# Side-chain swaps in a minibinder for a DUF7848 protein

The target is a DUF7848 domain-containing protein from *Streptomyces*.

Target sequence: MTRSVLRFVKHRITQQPGTDVTFAAECMACEWKVKPSADGAAVDIDCMSHTGRTGHPEFRRTCTSFAMVTRVGTEAASAR

Starting minibinder: QNSSLRYYFKIHIIEDGEPKELEFEADEDRGSRFVTLSDGTPAFLEFDLKNGIFTGTLEIKEKEQ

Co-folded model of the target and the binder:
Amino acid sequence: MTRSVLRFVKHRITQQPGTDVTFAAECMACEWKVKPSADGAAVDIDCMSHTGRTGHPEFRRTCTSFAMVTRVGTEAASAR
Amino acid sequence: QNSSLRYYFKIHIIEDGEPKELEFEADEDRGSRFVTLSDGTPAFLEFDLKNGIFTGTLEIKEKEQ
């Protein structure tokens, strides 16, 4: 058999030390944008305020993170 | 009349010292889905955004021989 065996290898995603998830948002109906911040609740409140002022109800909320992807090994998990 | 938010994730990953990107849309701040990494590699993602921390697992297709 010469077919490649499709194999998926498990990895763990962990947030890169010293970084935060950054939240931003932009209105889908106009040029309004929220300044990126680590405070996602504040971003959401700002979006609700924009809707109150403009009637524009839709936003693209972007969540940006920096992460390490490491292969999961059973011996490391067992040591804990 | 109510605000509607659509999650868009941009995750800058480092795998074995190589920078790659993972981007996807979601209706919730947790879930699972198939994705394609920025280098074209297919993977299966399980993700969770909790308390400002992004975590998850990624089953990445092994490189062809």

All structures and binding effects described here are inferred by computation, not observed in experiments.

## Strand 5 and its surroundings

The first mutant makes the swap I60A in the starting design, which serves as the template until a mutant outperforms it. Binder Ile60, in strand 5, shares backbone hydrogen bonding with target Val9 and rests against target His11. The result is a large predicted loss, and the swap is dropped. No reliable bound structure emerges. Alanine keeps the backbone groups, so the missing hydrophobic bulk, or its weaker preference for strands, is the likely cause.

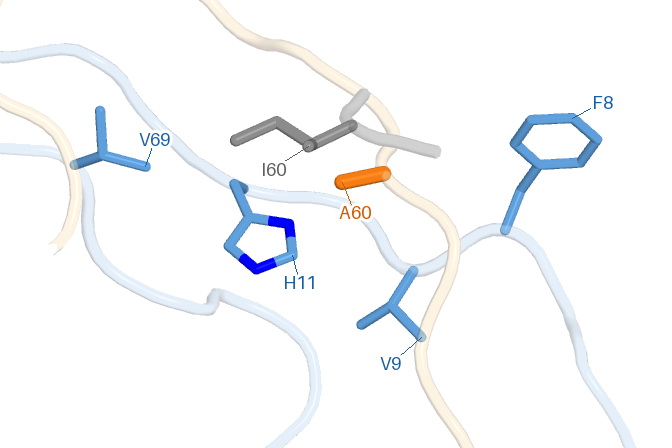
I60A, with the old side chain in gray, the new one in orange, and target Phe8, Val9, His11 and Val69 in blue. Each close-up shows one of several predicted models, with close polar atoms joined by dashes; the description keeps to bonds found in a majority of the models.

E62K reverses a charge on the same strand. Binder Glu62 contacts target Val9 and Arg7, holding the latter by both backbone pairing and a salt bridge. Predicted affinity rises, and this mutant becomes the template. Lys62 retains only the backbone pairing, but binder Lys63 now meets target Leu6, and binder Glu64 meets target Arg7. Giving up the salt bridge may let the strand's end settle more closely.

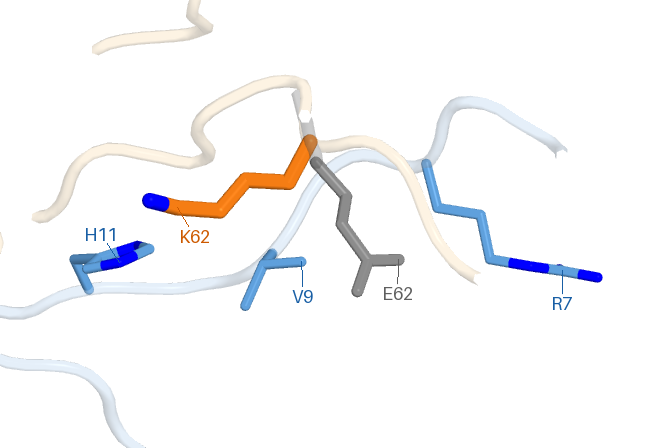
E62K beside target Arg7, Val9 and His11.

The next mutant combines L45A, G52M and L58F. Binder Leu45, in strand 4, grazes target Ile13, while loop residue Gly52 brushes target Gln15 and Val21. Binder Leu58 hydrogen-bonds through its backbone to target His11 and leans on target Ile13. Predicted affinity falls sharply, so the template stands. The complex cannot be modelled with confidence, and the swaps' effects cannot be separated.

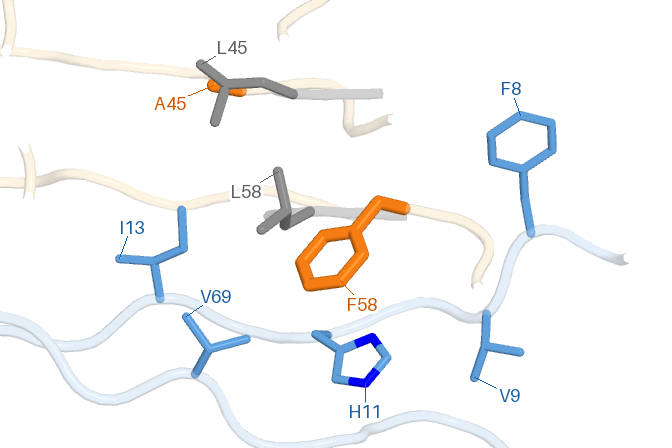
L58F and L45A laid onto the template's pose, with target Phe8, Val9, His11, Ile13 and Val69.

K10Y in strand 1 comes with A43L and L49F in strand 4. Binder Lys10 touches target Thr62 and pairs with the target backbone at Cys63 and Ser65. Binder Ala43 just reaches target Phe8, and Leu49 lies against target Val21 and Phe23. This mutant is expected to be a much weaker binder and is set aside. Its placement is uncertain, though crowding is plausible because every swap adds bulk.

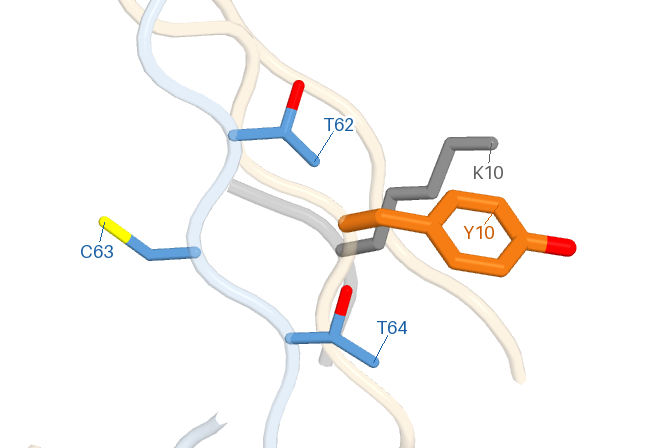
K10Y laid onto the template's pose, with target Thr62, Cys63 and Thr64.

F44W enlarges a strand 4 residue that makes only glancing contact with target Phe8. Predicted affinity is essentially unchanged, and the template keeps Phe44. Although binder Leu58 picks up target Val69, the tryptophan remains peripheral, probably too distant for its larger ring to help.

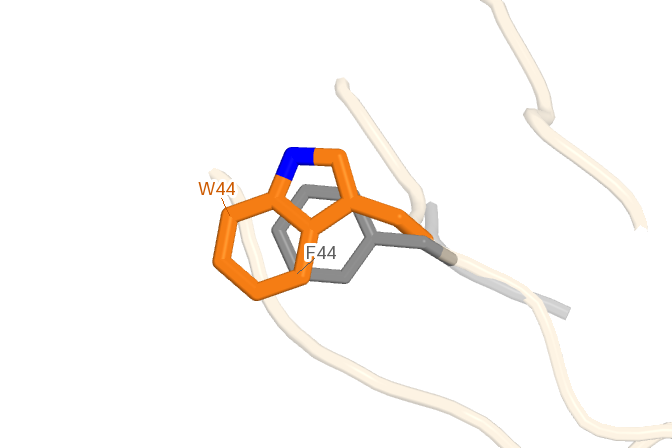
F44W, with no target residue near enough to be drawn.

E59I removes the charge from binder Glu59, which lies against target Phe8 and Lys10. The mutant is expected to bind about as well as the template and is not adopted. Isoleucine touches the same partners, suggesting that a negative charge is dispensable here despite the nearby lysine.

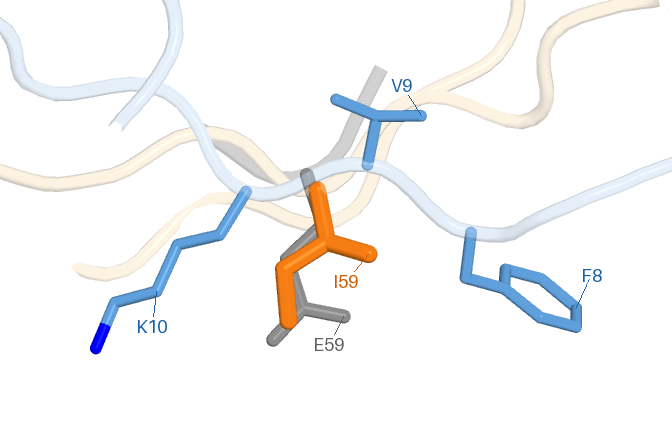
E59I with target Phe8, Val9 and Lys10.

G56F adds a ring where binder Gly56, in strand 5, pairs with the backbone of target Ile13. A large predicted loss follows, and glycine stays. There is no trustworthy complex to inspect, but the paired strands may leave too little room for so large a side chain.

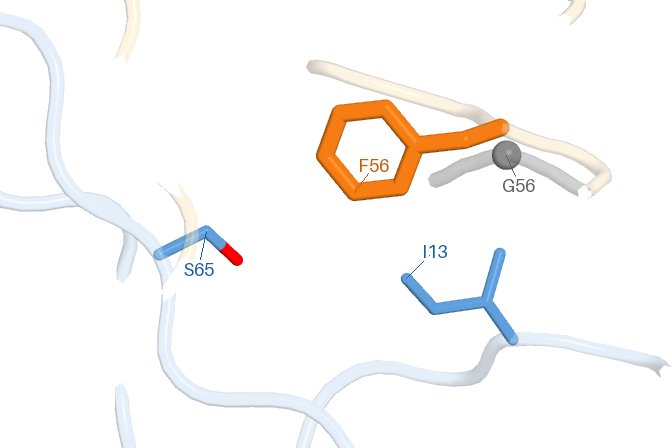
G56F near target Ile13 and Ser65.

## The paired strands and their ends

R6V and E64L alter opposite ends of the binder. Arg6, in strand 1, pairs with the backbone of target Phe59 and Arg61, while Glu64 touches target Arg7. Predicted affinity falls, and neither swap is kept. Leu64 holds its contact and adds backbone pairing with target Val5, but Val6 loses the pairing with target Phe59, and binder Lys10 leaves target Thr62. Loosening of strand 1 may outweigh the extension of strand 5, although neither swap is tested alone.

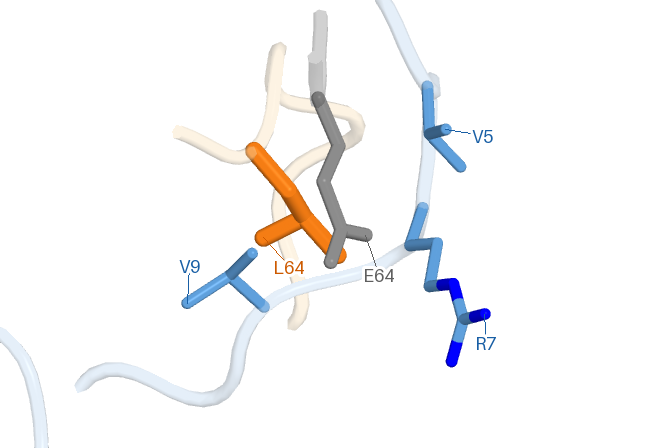
E64L alongside target Val5, Arg7 and Val9.

L45D places a carboxylate in strand 4, where binder Leu45 only skims target Ile13. The mutant is expected to be a far weaker binder, so leucine remains. No dependable binding arrangement is found. Such a faint contact hardly explains the loss; the leucine may instead support the binder's fold in a place where charge is costly to bury.

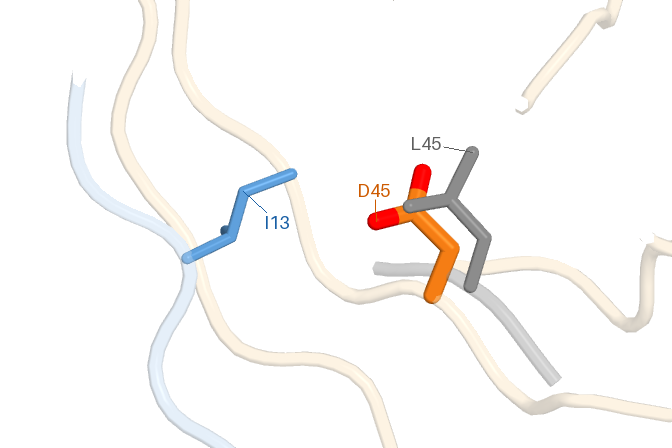
L45D near target Ile13.

K61L and K63R replace lysines in strand 5. Binder Lys61 contacts target Leu6 and Phe8, and Lys63 also reaches that leucine. Together they give a predicted gain and enter the template. Leu61 spans target Leu6, Arg7 and Phe8, while Arg63 keeps its old partner and hydrogen-bonds to target Ser4. Binder Leu58 gains target Val69 but loses some hydrogen bonding to target His11. Leucine plausibly suits the nonpolar patch, and arginine offers more hydrogen-bond donors, but the credit belongs to the pair.

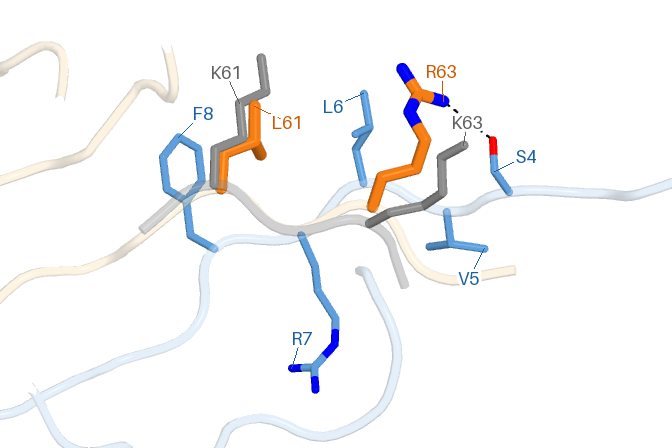
K61L and K63R with target Ser4, Val5, Leu6, Arg7 and Phe8.

T57I removes the hydroxyl of binder Thr57, which sits against target Lys10. Predicted affinity holds about level, and the template is unchanged. Ile57 keeps that contact, while binder Leu58 loses target Val69. Both side chains are β-branched and may serve the strand equally well.

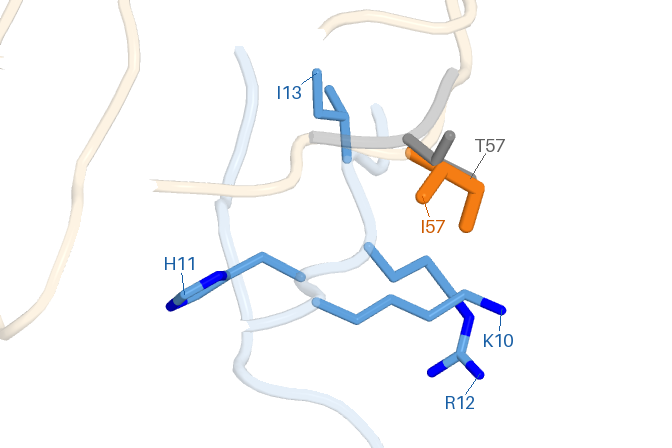
T57I beside target Lys10, His11, Arg12 and Ile13.

## Strand 1 and the loops

I11V shortens binder Ile11, a strand 1 residue resting on target Ser65. The mutant is expected to be a stronger binder and becomes the template. Val11 only brushes target Ser65 and Ala67, and salt bridges from binder Glu25 to target Arg60 and from binder Glu64 to target Arg7 disappear. These contacts do not explain the gain.

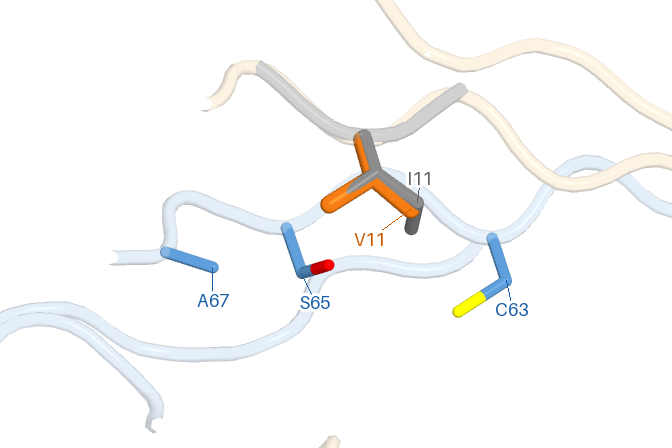
I11V with target Cys63, Ser65 and Ala67.

S3F, A43W and I53D arrive together. Binder Ser3, in the N-terminal loop, hydrogen-bonds to target Thr51 and touches target Met48 and Phe59. Binder Ala43 lightly contacts target Phe8, as Ile53 does target Gln15 and Val21. The predicted loss is large, and all are discarded. Phe3 reaches target Cys47 but cannot make serine's hydrogen bond. Trp43 meets target His11, Arg12, Ile13 and Val69, while Asp53 finds no lasting partner. Among other shifts, binder Leu5 leaves target Asp44 and Cys47. The rings may gain contacts by displacing better ones, though no single swap can be blamed.

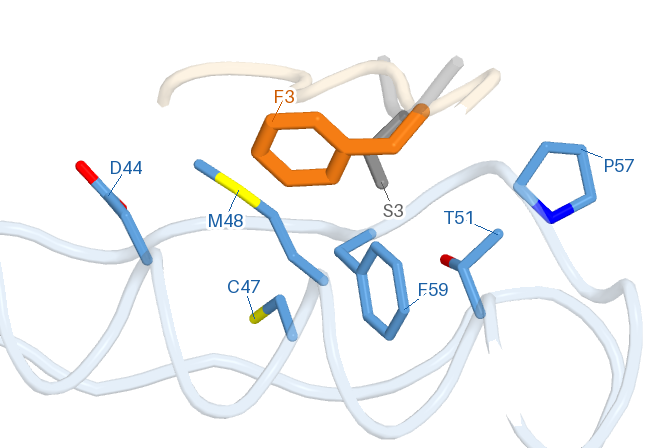
S3F among target Asp44, Cys47, Met48, Thr51, Pro57 and Phe59.

G52K changes the binder's loop glycine that grazes target Gln15 and Val21. Predicted affinity falls steeply, and the template retains Gly52. Lysine forms a salt bridge with target Asp20, touches target Val21 and hydrogen-bonds to the backbone of target Ala38. However, binder Ser3 loses target Met48 and Phe59, and binder Arg6 loses its pairing with that phenylalanine. Glycine may permit a loop shape that seats the rest of the binder, which would also fit the earlier mutant containing G52M.

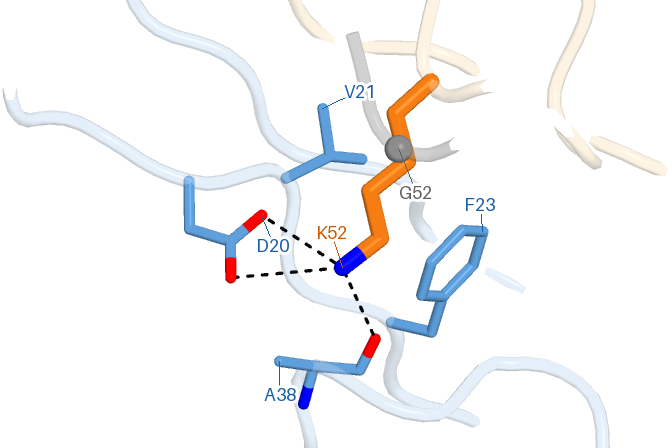
G52K with target Asp20, Val21, Phe23 and Ala38.

## Side chains along strands 1, 4 and 5

Another mutant joins Y7T, E59D and E64I. Binder Tyr7 lies against target Arg61, and Glu59 against target Phe8 and Lys10. In this template, binder Glu64 pairs with the backbone of target Val5 and forms a salt bridge with target Arg71. Predicted affinity rises, and all three swaps are carried forward. Thr7 hydrogen-bonds to target Arg61, Asp59 keeps the same partners, and Ile64 retains its pairing while trading the salt bridge for contact with target Arg7. Binder Phe34 also reaches target Phe8. The β-branched threonine and isoleucine may steady their strands, but individual contributions are unresolved.

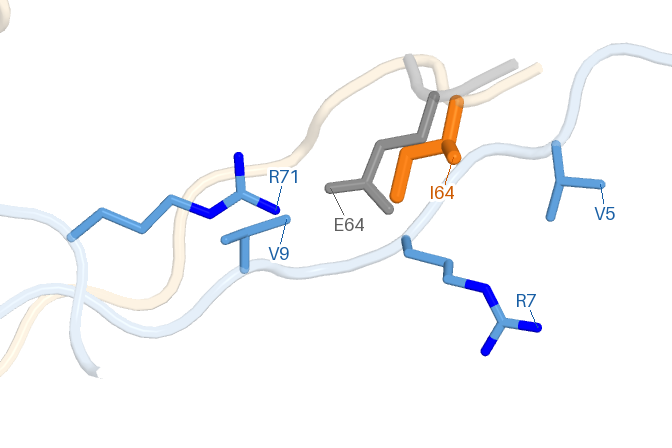
E64I beside target Val5, Arg7, Val9 and Arg71.

D59E, K62E and R63K restore starting residues in strand 5. Binder Asp59 touches target Phe8 and Lys10; Lys62 pairs with target Arg7 and contacts target Val9; Arg63 hydrogen-bonds to target Ser4 and meets target Leu6. The outcome is a predicted loss, leaving the template intact. Glu59 keeps the same contacts, and Glu62 adds a hydrogen bond to target His11 and a salt bridge to target Arg71, but Lys63 lacks the hydrogen bond to target Ser4. The result agrees with the earlier preference for Lys62, although the other swaps may contribute.

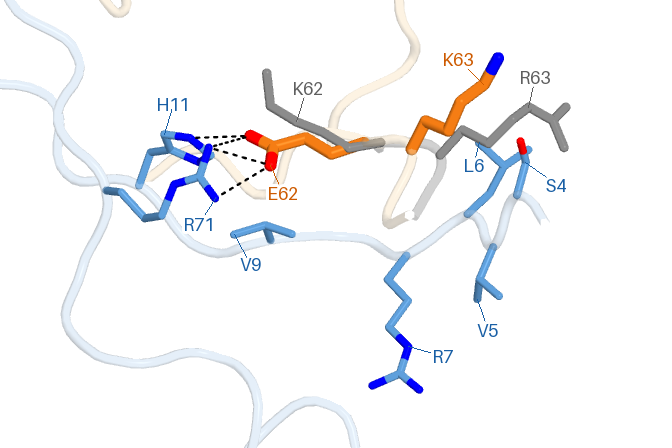
K62E and R63K with target Ser4, Val5, Leu6, Arg7, Val9, His11 and Arg71.

T7W replaces the strand 1 threonine that hydrogen-bonds to target Arg61. A much weaker binder is predicted, so Thr7 stays. Tryptophan spreads over target Phe23, Arg61 and Cys63 but forfeits the hydrogen bond. Binder Ser3 also leaves target Met48, and binder Arg6 unpairs from target Phe59. Since tyrosine was accommodated earlier, the still larger indole may be prying up the start of the strand.

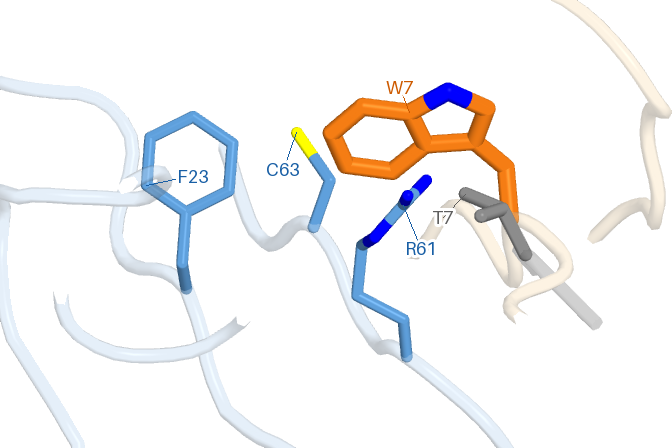
T7W near target Phe23, Arg61 and Cys63.

L45I, L49V and L61M exchange binder leucines for other nonpolar residues. Leu45 skims target Ile13, Leu49 rests on target Val21 and Phe23, and Leu61 covers target Leu6, Arg7 and Phe8. Predicted affinity falls, and the leucines are retained. Ile45 meets its partner more fully and Val49 keeps its contacts, but Met61 loses target Arg7. Shape seems to matter beyond hydrophobicity, though it is unclear at which position.

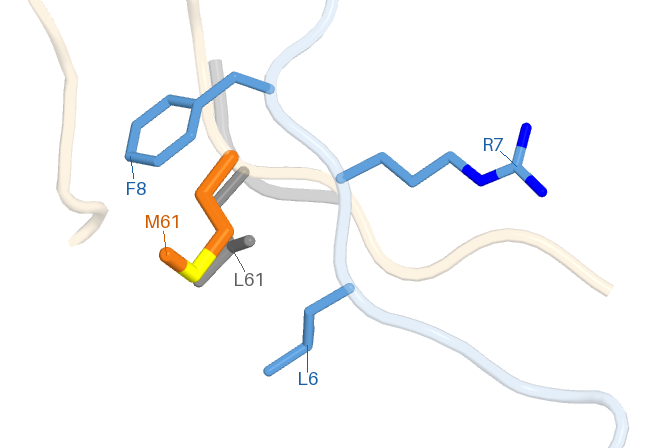
L61M with target Leu6, Arg7 and Phe8.

I60L and K62Y both lie in strand 5. Binder Ile60 pairs with target Val9 and touches target His11, while Lys62 pairs with target Arg7 and touches target Val9. The mutant is expected to be a weaker binder and is not kept. Those contacts survive, and Tyr62 adds a hydrogen bond to target His11, but binder Leu5 loses target Asp44 and Phe59. A change along strand 5 may disturb strand 1, with either swap potentially responsible.

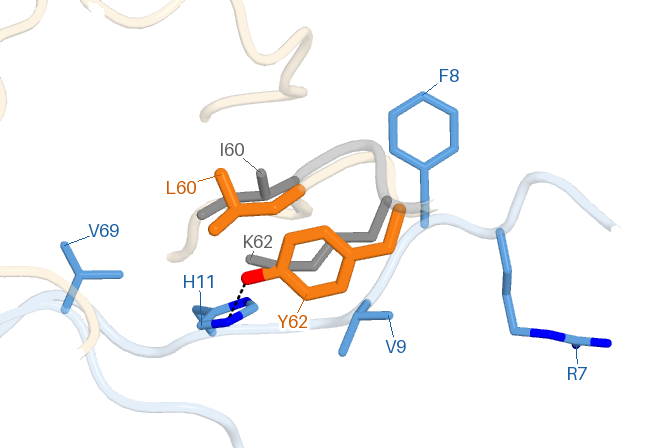
K62Y and I60L beside target Arg7, Phe8, Val9, His11 and Val69.

## The whole interface

The best design carries Y7T, I11V, E59D, K61L, E62K, K63R and E64I. It shows a large predicted gain over the start, with a confidently modelled interface.

Final minibinder: QNSSLRTYFKVHIIEDGEPKELEFEADEDRGSRFVTLSDGTPAFLEFDLKNGIFTGTLDILKRIQ

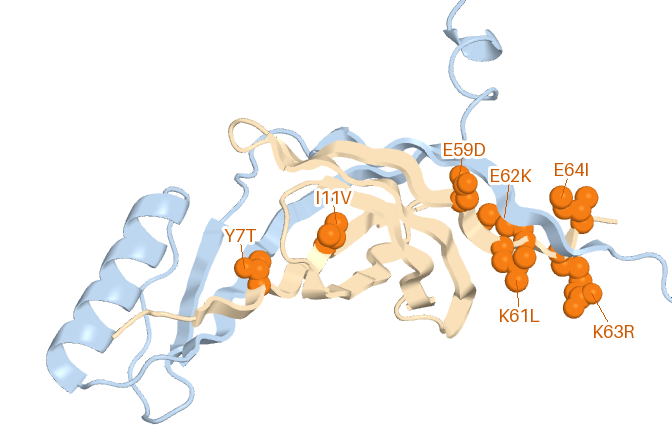
The final complex, with the target in pale blue, the binder in pale orange and side chains that differ from the start as orange spheres.

The predictions favor a binder that pairs β-strands with the target along two edges. Binder strand 1, from Ser4 to Ile14, follows target Pro57 to Val69. Binder strand 5, from Phe54 to Ile64, runs antiparallel along target Gln15 to Val5.

Around this backbone framework, the favored design places nonpolar side chains: Leu49 on target Val21 and Phe23, Phe54 and Leu58 on target Ile13, Ile60 on target His11, Leu61 on target Leu6 and Phe8, and Ile64 along target Arg7. Binder Ser3, Thr7 and Arg63 supply hydrogen bonds to target Thr51, Arg61 and Ser4, respectively. Single swaps support lysine over glutamate at binder position 62 and valine over isoleucine at 11, whereas the other adopted swaps are supported only in groups. Binder positions 44, 57 and 59 tolerate the single swaps tried.

The predictions argue against adding bulk at binder Gly52 or Gly56, placing tryptophan at position 7, trimming Ile60 to alanine or replacing Leu45 with aspartate. They also disfavor new salt bridges or aromatic contacts that come at the expense of the hold of binder Ser3, Leu5 and Arg6 around target Phe59.